Target, an SMI1/KNR4 family protein from Methanobacterium: MKESYPDQFMVSYENKKKSYLFNLKWEDTHLVLKELSDDQPDMQENITPTASEWLDFWHRMDEIGIWDWYGEYIMTCSDACMEGDEWEIHILYGDVRIESYGANSYPSTFREFVKSLEELTGVVIEFIQED

Starting binder, a nanobody of 121 residues: QVQLVESGGGLVQAGDSLRLSCAASGLTLSTYVMGWFRQAPGREREFVASISWAGRLEYGTDSVKGRFAISRDNAKNTMYLQMNSLKPEDTAVYYCAADDEWGFDREYDYWGQGTQVTVSS

In silico complex, binder last:
């Protein structure tokens, strides 16, 4: 039987233009989601994805190639980039792991990762929408 | 029970180097934002450096940046602060700290007891 739960799972996303913070952390048996927004009260919720939902998530992580993302995605630029977003990921699942962070720069499959998080948690993440 | 234990402090001459260690037990260091702080007598505690659970580094002041380097060894569950080109104004008690809520309240949940660093001219 394949293990469905992560050993370590932490995701953080901050959108400074919207004053939005999103934090998702695995706490032994469940995910703790925390959100901070200027327009809403701070929110904290425990989320317990099923084993099947976790296995679907890991399959999608393999498909997007998350384990081969670089450790750093930083766009160094002038004032035009200062008020964008920041993100951090720390995942350990069996023999695979990723530690990656970025500011205003993203791996090519980052949007697919965010969608996978939304499917895992049932929560909409206010990621910057670029058409 | 969470414990953070600093070591490596001491009395040194200006221009010397020291490496501080922060050994963690009761928590997995790589899943926290870990930080170093310092406090000289009669002064407020000052942020020195931090390392996030994804490896992102931050440093407090320009005088620290370029002379101090924070790092961690996840296998040993230990964080380090390499301090080079020490100056008398670096004299302080140095504390390590851990925070599990990056971006929310900017407060560290666990603190060590501190290690004294004294830099003589």
């Amino acid at each position: 039987m394949k293990e469905s739960y992560p050993d370590q799972f932490m995701v953080s996303y901050e959108n400074k233009k919207k004053s939005y913070l999103f934090n998702l952390k695995w706490e032994d048996t469940h995910l703790v989601l925390k959100e901070l927004s200027d327009d809403q009260p701070d929110m904290q919720e425990n989320i317990t994805p099923t084993a099947s939902e976790w296995l679907d998530f890991w399959h999608r992580m393999d498909e997007i190639g998350i384990w081969d993302w670089y450790g750093e995605y930083i766009m160094t630029c002038s004032d035009a980039c200062m008020e964008g977003d920041e993100w951090e990921i720390h995942i350990l699942y069996g023999d695979v792991r990723i530690e990656s962070y970025g500011a205003n720069s993203y791996p090519s499959t980052f949007r697919e990762f965010v969608k996978s998080l939304e499917e895992l948690t049932g929560v909409v993440i206010e990621f910057i929408q670029e058409d | 029970q969470v414990q953070l234990v600093e070591s490596g402090g001491g009395l040194v001459q200006a221009g010397d180097s020291l490496r501080l260690s922060c050994a963690a037990s009761g928590l997995t260091l790589s899943t926290y934002v870990m930080g170093w702080f310092r406090q000289a007598p009669g002064r407020e505690r000052e942020f020195v450096a931090s390392i996030s659970w994804a490896g992102r580094l931050e440093y407090g002041t320009d005088s620290v940046k370029g002379r101090f380097a924070i790092s961690r060894d996840n296998a040993k569950n230990t964080m380090y602060l390499q301090m080079n080109s020490l100056k008398p104004e670096d004299t302080a008690v140095y504390y390590c700290a851990a925070d599990d809520e990056w971006g929310f309240d900017r407060e560290y949940d666990y603190w060590g007891q501190g290690t004294q660093v004294t830099v003589s001219s």

The site lies across the target's β-strands, and numbering runs sequentially along each chain, without an antibody scheme. In the binder's CDR1, Thr31 rests against target Gln8 and Met10. In CDR2, Trp53 covers target Met10 to Ser12 and Glu88 to His90, with Ser52, Ala54 and Arg56 nearby. CDR3 meets the region around target Lys34, and framework Arg72 pairs with target Glu99. Every structure and binding outcome here is computed; nothing has been measured. Each variant is compared with the incumbent, the best design so far.

What happens when the starting binder takes Thr31Ser and Ser52Asp?

Prediction: A loss of binding, and the variant cannot be placed reliably. Serine lacks the methyl group threonine has available for target Gln8 and Met10. Binder Ser52 hydrogen-bonds to target Glu88, so aspartate there probably sets like charges together. Either mutation could be responsible.

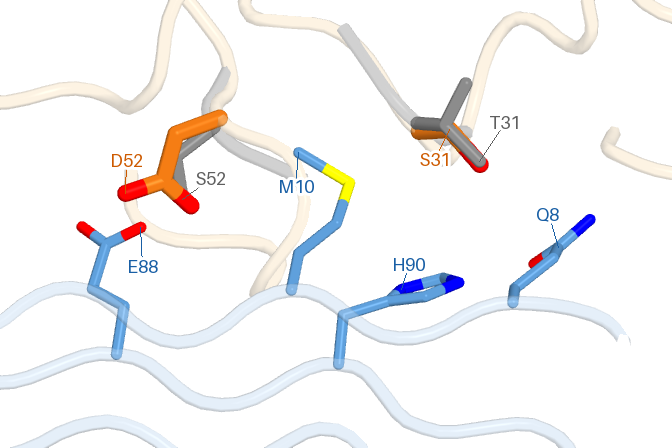
Thr31Ser and Ser52Asp overlaid on the earlier pose near target Gln8, Met10 and Glu88, with old side chains gray, new ones orange and target residues blue. Each close-up shows one of several predicted models, with close polar atoms joined by dashes; the text follows the consensus of the predictions, so the two can differ.

How does Ala54Asn fare together with Phe104Glu?

Prediction: The pair is predicted to diminish binding, leaving the pose uncertain. Binder Ala54 sits against target Glu88 and Tyr101, while Phe104 lies over target Asn23, Lys34, Glu35 and Leu36. Glutamate gives up that broad nonpolar surface, and nearby Lys34 apparently does not compensate. Asparagine may also be a poor fit.

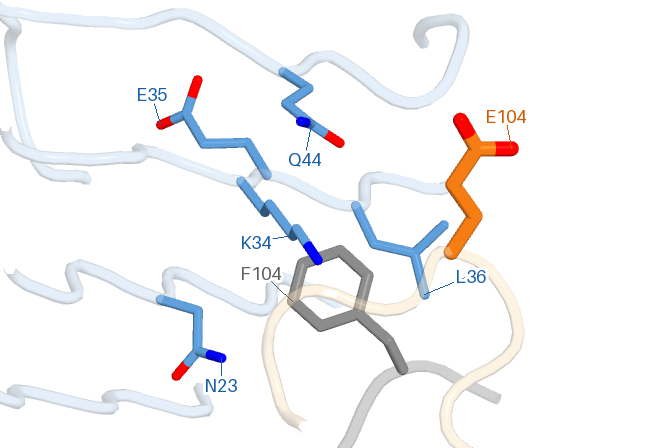
Phe104Glu overlaid on the earlier pose near target Asn23, Lys34, Glu35 and Leu36.

What about Trp53Phe in CDR2 with Gly103Asn in CDR3?

Prediction: A large gain, making this variant the incumbent. Phe53 lets go of target Val11 but keeps Met10, Ser12, Glu88, Ile89 and the contact and backbone hydrogen bond with His90. Gly103 only grazed target Leu21, and Asn103 finds no consistent partner. Meanwhile, binder Trp102 trades target Glu88 for Asn23, and binder Asp100 forms a salt bridge with target Lys25. The smaller ring may fit better, or replacing glycine may steady CDR3; their shares cannot be separated.

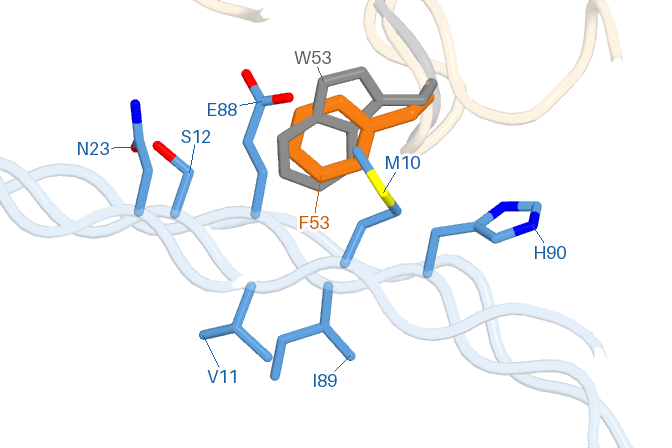
Trp53Phe among target Met10, Val11, Ser12, Glu88, Ile89 and His90.

What does Thr31Glu do on its own?

Prediction: It is predicted to boost binding and is carried forward. Threonine simply leaned on target Gln8 and Met10. Glutamate stays against Met10, hydrogen-bonds to Gln8 and forms a salt bridge with target Lys25, which binder Asp100 relinquishes. Binder Trp102 also picks up target Val11. A longer side chain with a charged tip seems to suit this spot, reaching polar partners while its stem covers the methionine.

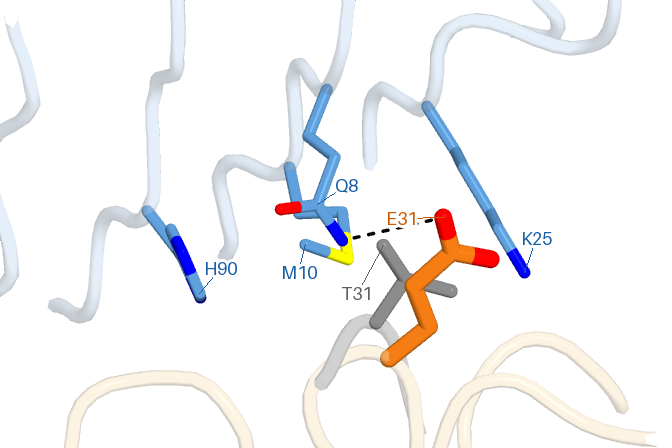
Thr31Glu with target Gln8, Met10 and Lys25.

What follows from Phe53Lys with Ala54Gln?

Prediction: A large loss, with no dependable pose. Lysine could in principle pair with target Glu88, but it has no flat face to lay between Met10 and His90 as phenylalanine does. Glutamine also adds bulk where binder Ala54 meets Glu88.

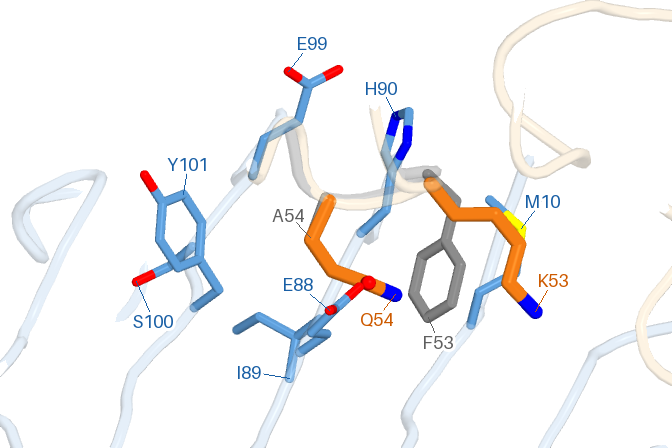
Phe53Lys and Ala54Gln overlaid on the earlier pose near target Met10, Glu88, His90 and Tyr101.

Where do Glu31Asp and Phe53Trp lead?

Prediction: This variant is predicted to bind far more weakly, and its placement is unresolved. Aspartate keeps the charge but is a carbon shorter, perhaps too short to serve both target Gln8 and Lys25. Tryptophan restores the starting ring beside target His90, so both recently adopted positions are disturbed together.

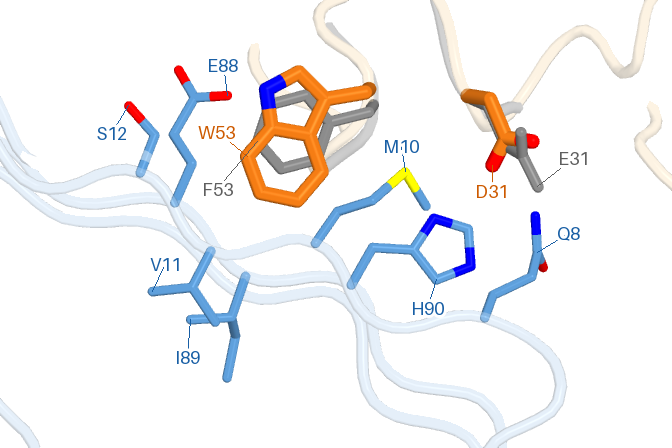
Glu31Asp and Phe53Trp overlaid on the earlier pose near target Gln8, Met10, Glu88 and His90.

Suppose the mutations are Ser52Leu and Phe104Tyr?

Prediction: Binding is predicted to fall sharply, and no trustworthy pose emerges. Leucine cannot donate binder Ser52's hydrogen bond to target Glu88. Tyrosine keeps the ring at 104 but brings a hydroxyl to a patch that includes target Leu21 and Leu36. Either could be costly.

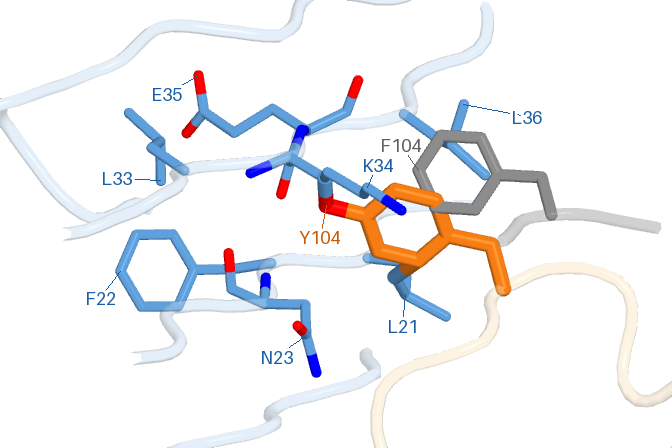
Phe104Tyr near target Leu21, Lys34, Glu35 and Leu36.

How does the binder respond to Phe53Lys with Arg56Ile?

Prediction: With a large loss and an uncertain binding position. The ring between target Met10 and His90 is gone again. Isoleucine also cannot reproduce binder Arg56's salt bridge to target Glu86, and has less reach toward Glu88 and Tyr101. A positive charge at 53 seems no substitute for these interactions.

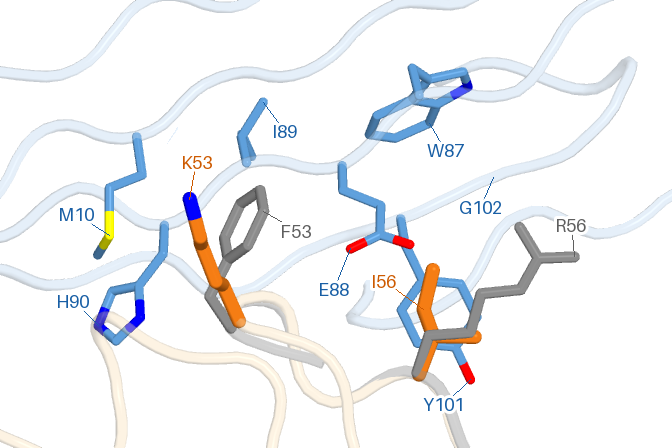
Phe53Lys and Arg56Ile overlaid on the earlier pose near target Met10, Glu88, His90 and Tyr101.

What comes of combining Phe53Trp and Ala54Gly?

Prediction: The combination is predicted to diminish binding greatly. Trp53 keeps the backbone hydrogen bond to target His90 but no longer nestles against Ile89 or His90. Gly54 exchanges alanine's contact with target Glu88 for backbone hydrogen bonds to Glu88 and Ser100, and binder Trp102 loses target Val11. The new bonds may not repay poorer packing and a more flexible loop.

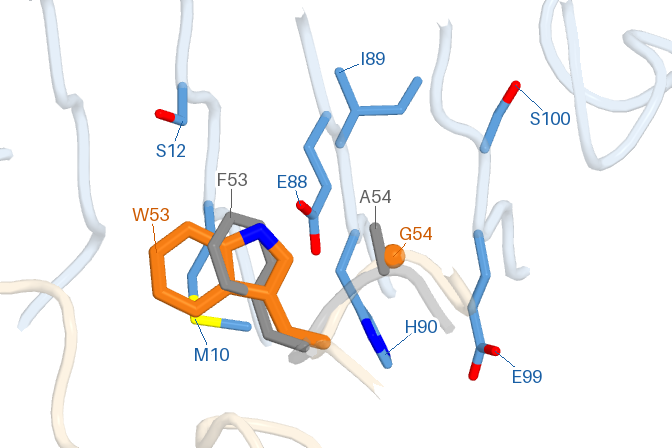
Phe53Trp and Ala54Gly near target Met10, Glu88, His90 and Ser100.

What is the effect of Ser30His with Trp102Thr?

Prediction: A large loss. His30 retains serine's hydrogen bond to target Gln8 and adds contact with His90, though binder Glu31 loses its own bond to Gln8. Trp102 spanned target Met10, Val11, Asn23, Leu24 and Lys25; threonine touches only Asn23 and Lys34, hydrogen-bonding to the latter. Binder Phe104 gains target Phe22. Reduced coverage at 102 is a plausible cause, as is the disturbance in CDR1.

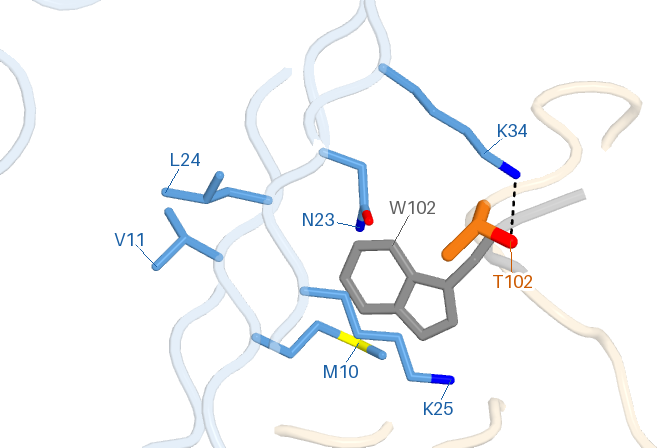
Trp102Thr near target Met10, Val11, Asn23, Lys25 and Lys34.

What do Ser30Tyr and Gly55Asp bring?

Prediction: Much weaker binding is expected, without a reliable pose. Tyrosine is far bulkier than the serine that bonds to target Gln8. Binder Gly55 only brushes target Tyr101, but aspartate there could strain the CDR2 turn and adds negative charge near an acidic surface.

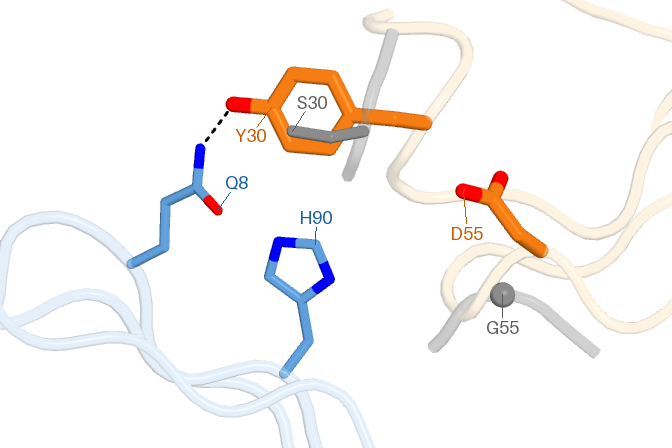
Ser30Tyr and Gly55Asp, with target Gln8 and His90 drawn.

And Phe53Tyr alongside Asn103His?

Prediction: The variant is predicted to bind far more weakly. Tyr53 gains a hydrogen bond to target Ser12 but loses contact with Ile89. In the incumbent, binder Asn103 hydrogen-bonds to target Lys34, whereas histidine holds on to nothing consistently. Binder Glu31 also loses target Lys25, and Trp102 loses Val11. The added bond apparently cannot offset these changes.

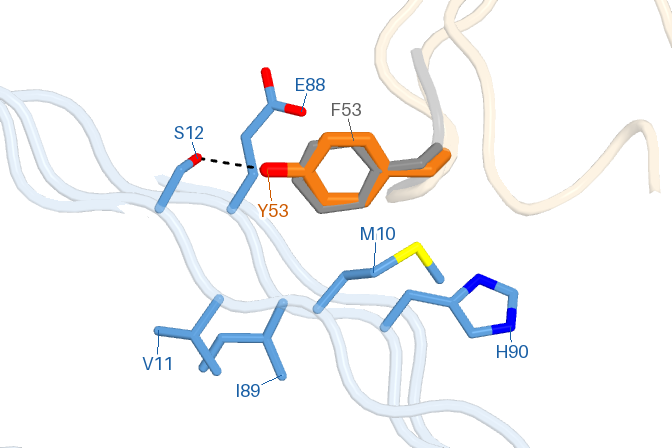
Phe53Tyr near target Met10, Ser12, Ile89 and His90.

What does Trp102Gln do by itself?

Prediction: Binding is essentially unchanged, and the incumbent stays. Glutamine gives up target Met10, Val11 and Leu24 but lies along Asn23, Lys25, Val32 and Lys34. It hydrogen-bonds to Asn23 and the Val32 backbone and preserves the backbone bond to Lys34, while binder Glu31 loses its salt bridge. So position 102 need not be aromatic: a polar side chain with enough reach seems able to compensate.

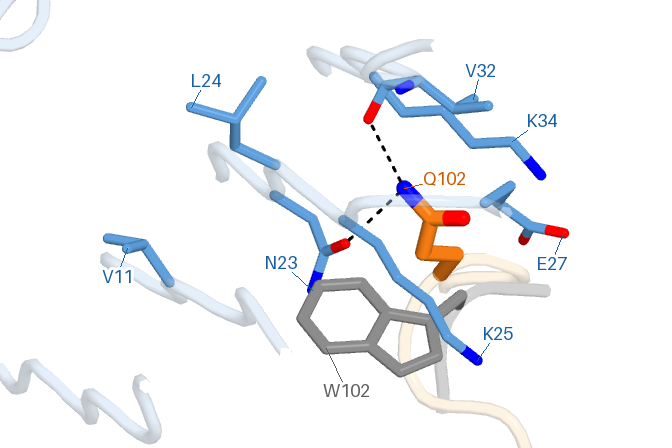
Trp102Gln among target Asn23, Lys25, Val32 and Lys34.

What if Ala54Val is paired with Asn103Val?

Prediction: A large loss, and the binder's position becomes doubtful. Valine branches close to the backbone and may crowd target Glu88, which binder Ala54 already touches. At 103, its side chain cannot supply asparagine's hydrogen bond to target Lys34.

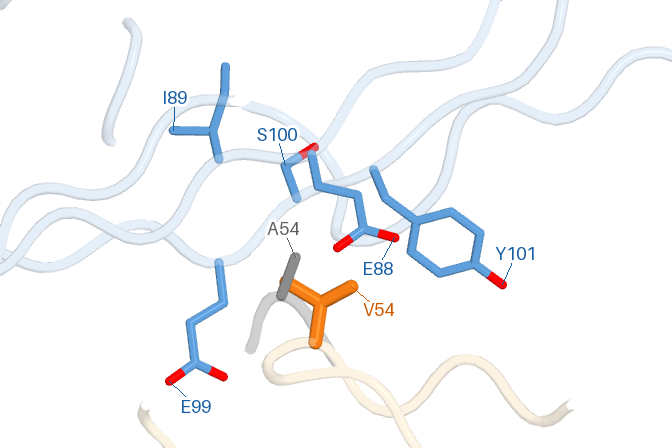
Ala54Val near target Glu88, Ser100 and Tyr101.

How do Phe53Lys and Ala54Val behave together?

Prediction: They are predicted to diminish binding severely, with no settled pose. The ring against target Met10 and His90 disappears while the neighbor facing Glu88 grows. Lys53 has now accompanied large losses with different partners, which casts suspicion on it without isolating it.

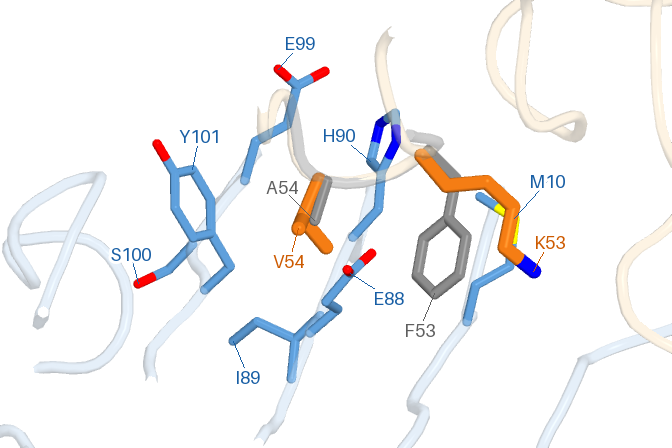
Phe53Lys and Ala54Val overlaid on the earlier pose near target Met10, Glu88, His90 and Tyr101.

What results from Ser30Asn with Glu107Asp?

Prediction: A gain, and both mutations enter the incumbent. Asn30 keeps the hydrogen bond to target Gln8 and extends to His90. Neither acid at binder position 107 contacts the target consistently. Binder Asn103 now rests against target Leu21, while Trp102 releases Val11 and Leu24. Asparagine's added contact is a tempting explanation, but His30 also reached His90 in a losing pair, and Asp107 could act indirectly through CDR3.

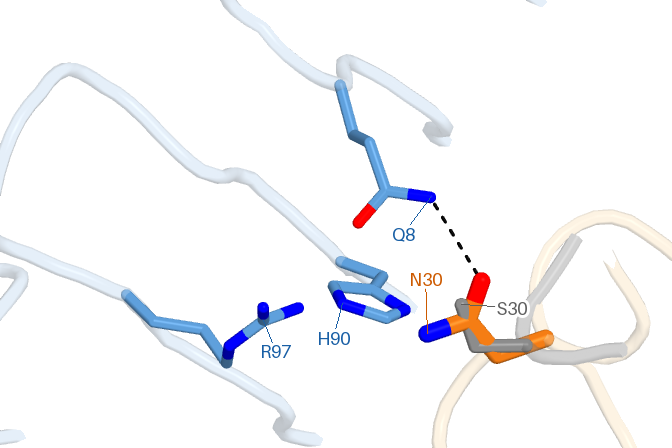
Ser30Asn beside target Gln8, His90 and Arg97.

What happens with Phe53Leu and Phe104Asn?

Prediction: Far weaker binding is predicted, and the pose is unclear. Leucine remains nonpolar but lacks a flat ring for target Met10 and His90. Asparagine is small and polar where binder Phe104 covered target Leu21, Asn23, Lys34, Glu35 and Leu36. Both patches probably lose buried surface.

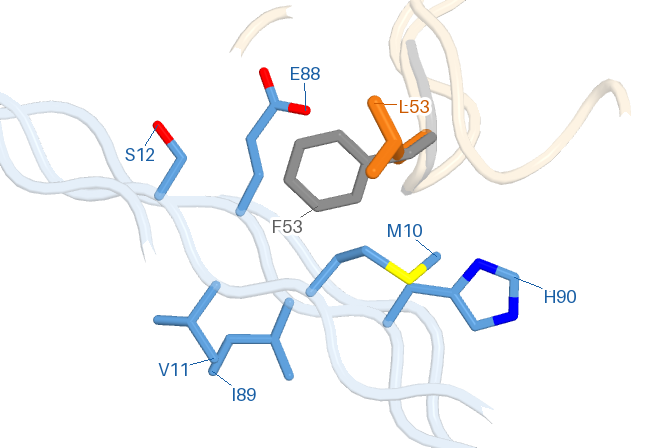
Phe53Leu overlaid on the earlier pose near target Met10, Glu88, Ile89 and His90.

How does the design fare with Ala54Gly and Asn103Gly?

Prediction: It suffers a large loss. Gly54 drops alanine's packing against target Glu88 and Tyr101, and Gly103 only skims target Leu21. Binder residues 53 and 54 gain backbone hydrogen bonds to Glu88, but Arg56 loses contact with it. Glycines may loosen both loops, and again extra backbone bonds do not rescue the variant.

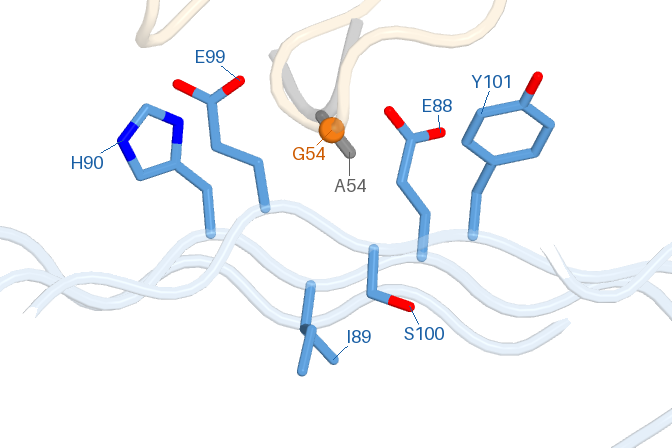
Ala54Gly near target Glu88, Ser100 and Tyr101.

The best design overall carries Ser30Asn, Thr31Glu, Trp53Phe, Gly103Asn and Glu107Asp. It has a confidently modelled interface and is predicted to bind far more tightly than the start.

Final sequence: QVQLVESGGGLVQAGDSLRLSCAASGLTLNEYVMGWFRQAPGREREFVASISFAGRLEYGTDSVKGRFAISRDNAKNTMYLQMNSLKPEDTAVYYCAADDEWNFDRDYDYWGQGTQVTVSS

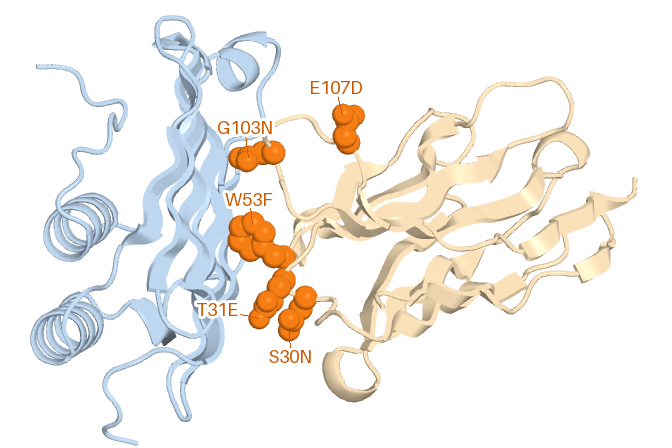
The whole final complex, with the target pale blue, the binder pale orange and side chains that differ from the start as orange spheres.

What, then, does this target want from a binder? The predictions favor phenylalanine at binder position 53, lying among target Met10, Ser12, Glu88, Ile89 and His90, and another at 104, over Leu21 and Lys34 to Leu36. They favor keeping a small hydrogen-bond donor at 52 and alanine at 54, both facing target Glu88. Binder Arg56, Arg72 and Glu101 supply salt bridges to target Glu86, Glu99 and Lys34 respectively, though the last two were never varied.

In CDR1, the predictions favor a compact polar residue such as asparagine at 30 and glutamate at 31. Glu31 is the only gain traced to a single mutation; its contacts with target Gln8 and Met10 persist in the final model, while its salt bridge does not. In CDR3, position 102 accepts tryptophan or glutamine, and asparagine is the best-supported choice at 103.

They disfavor replacing either phenylalanine, putting an acid or leucine at 52, enlarging or removing the methyl at 54, placing bulky rings at 30, and trading close packing for extra hydrogen bonds. These warnings all come from paired mutations, so they are firmer for the combinations than for any single residue.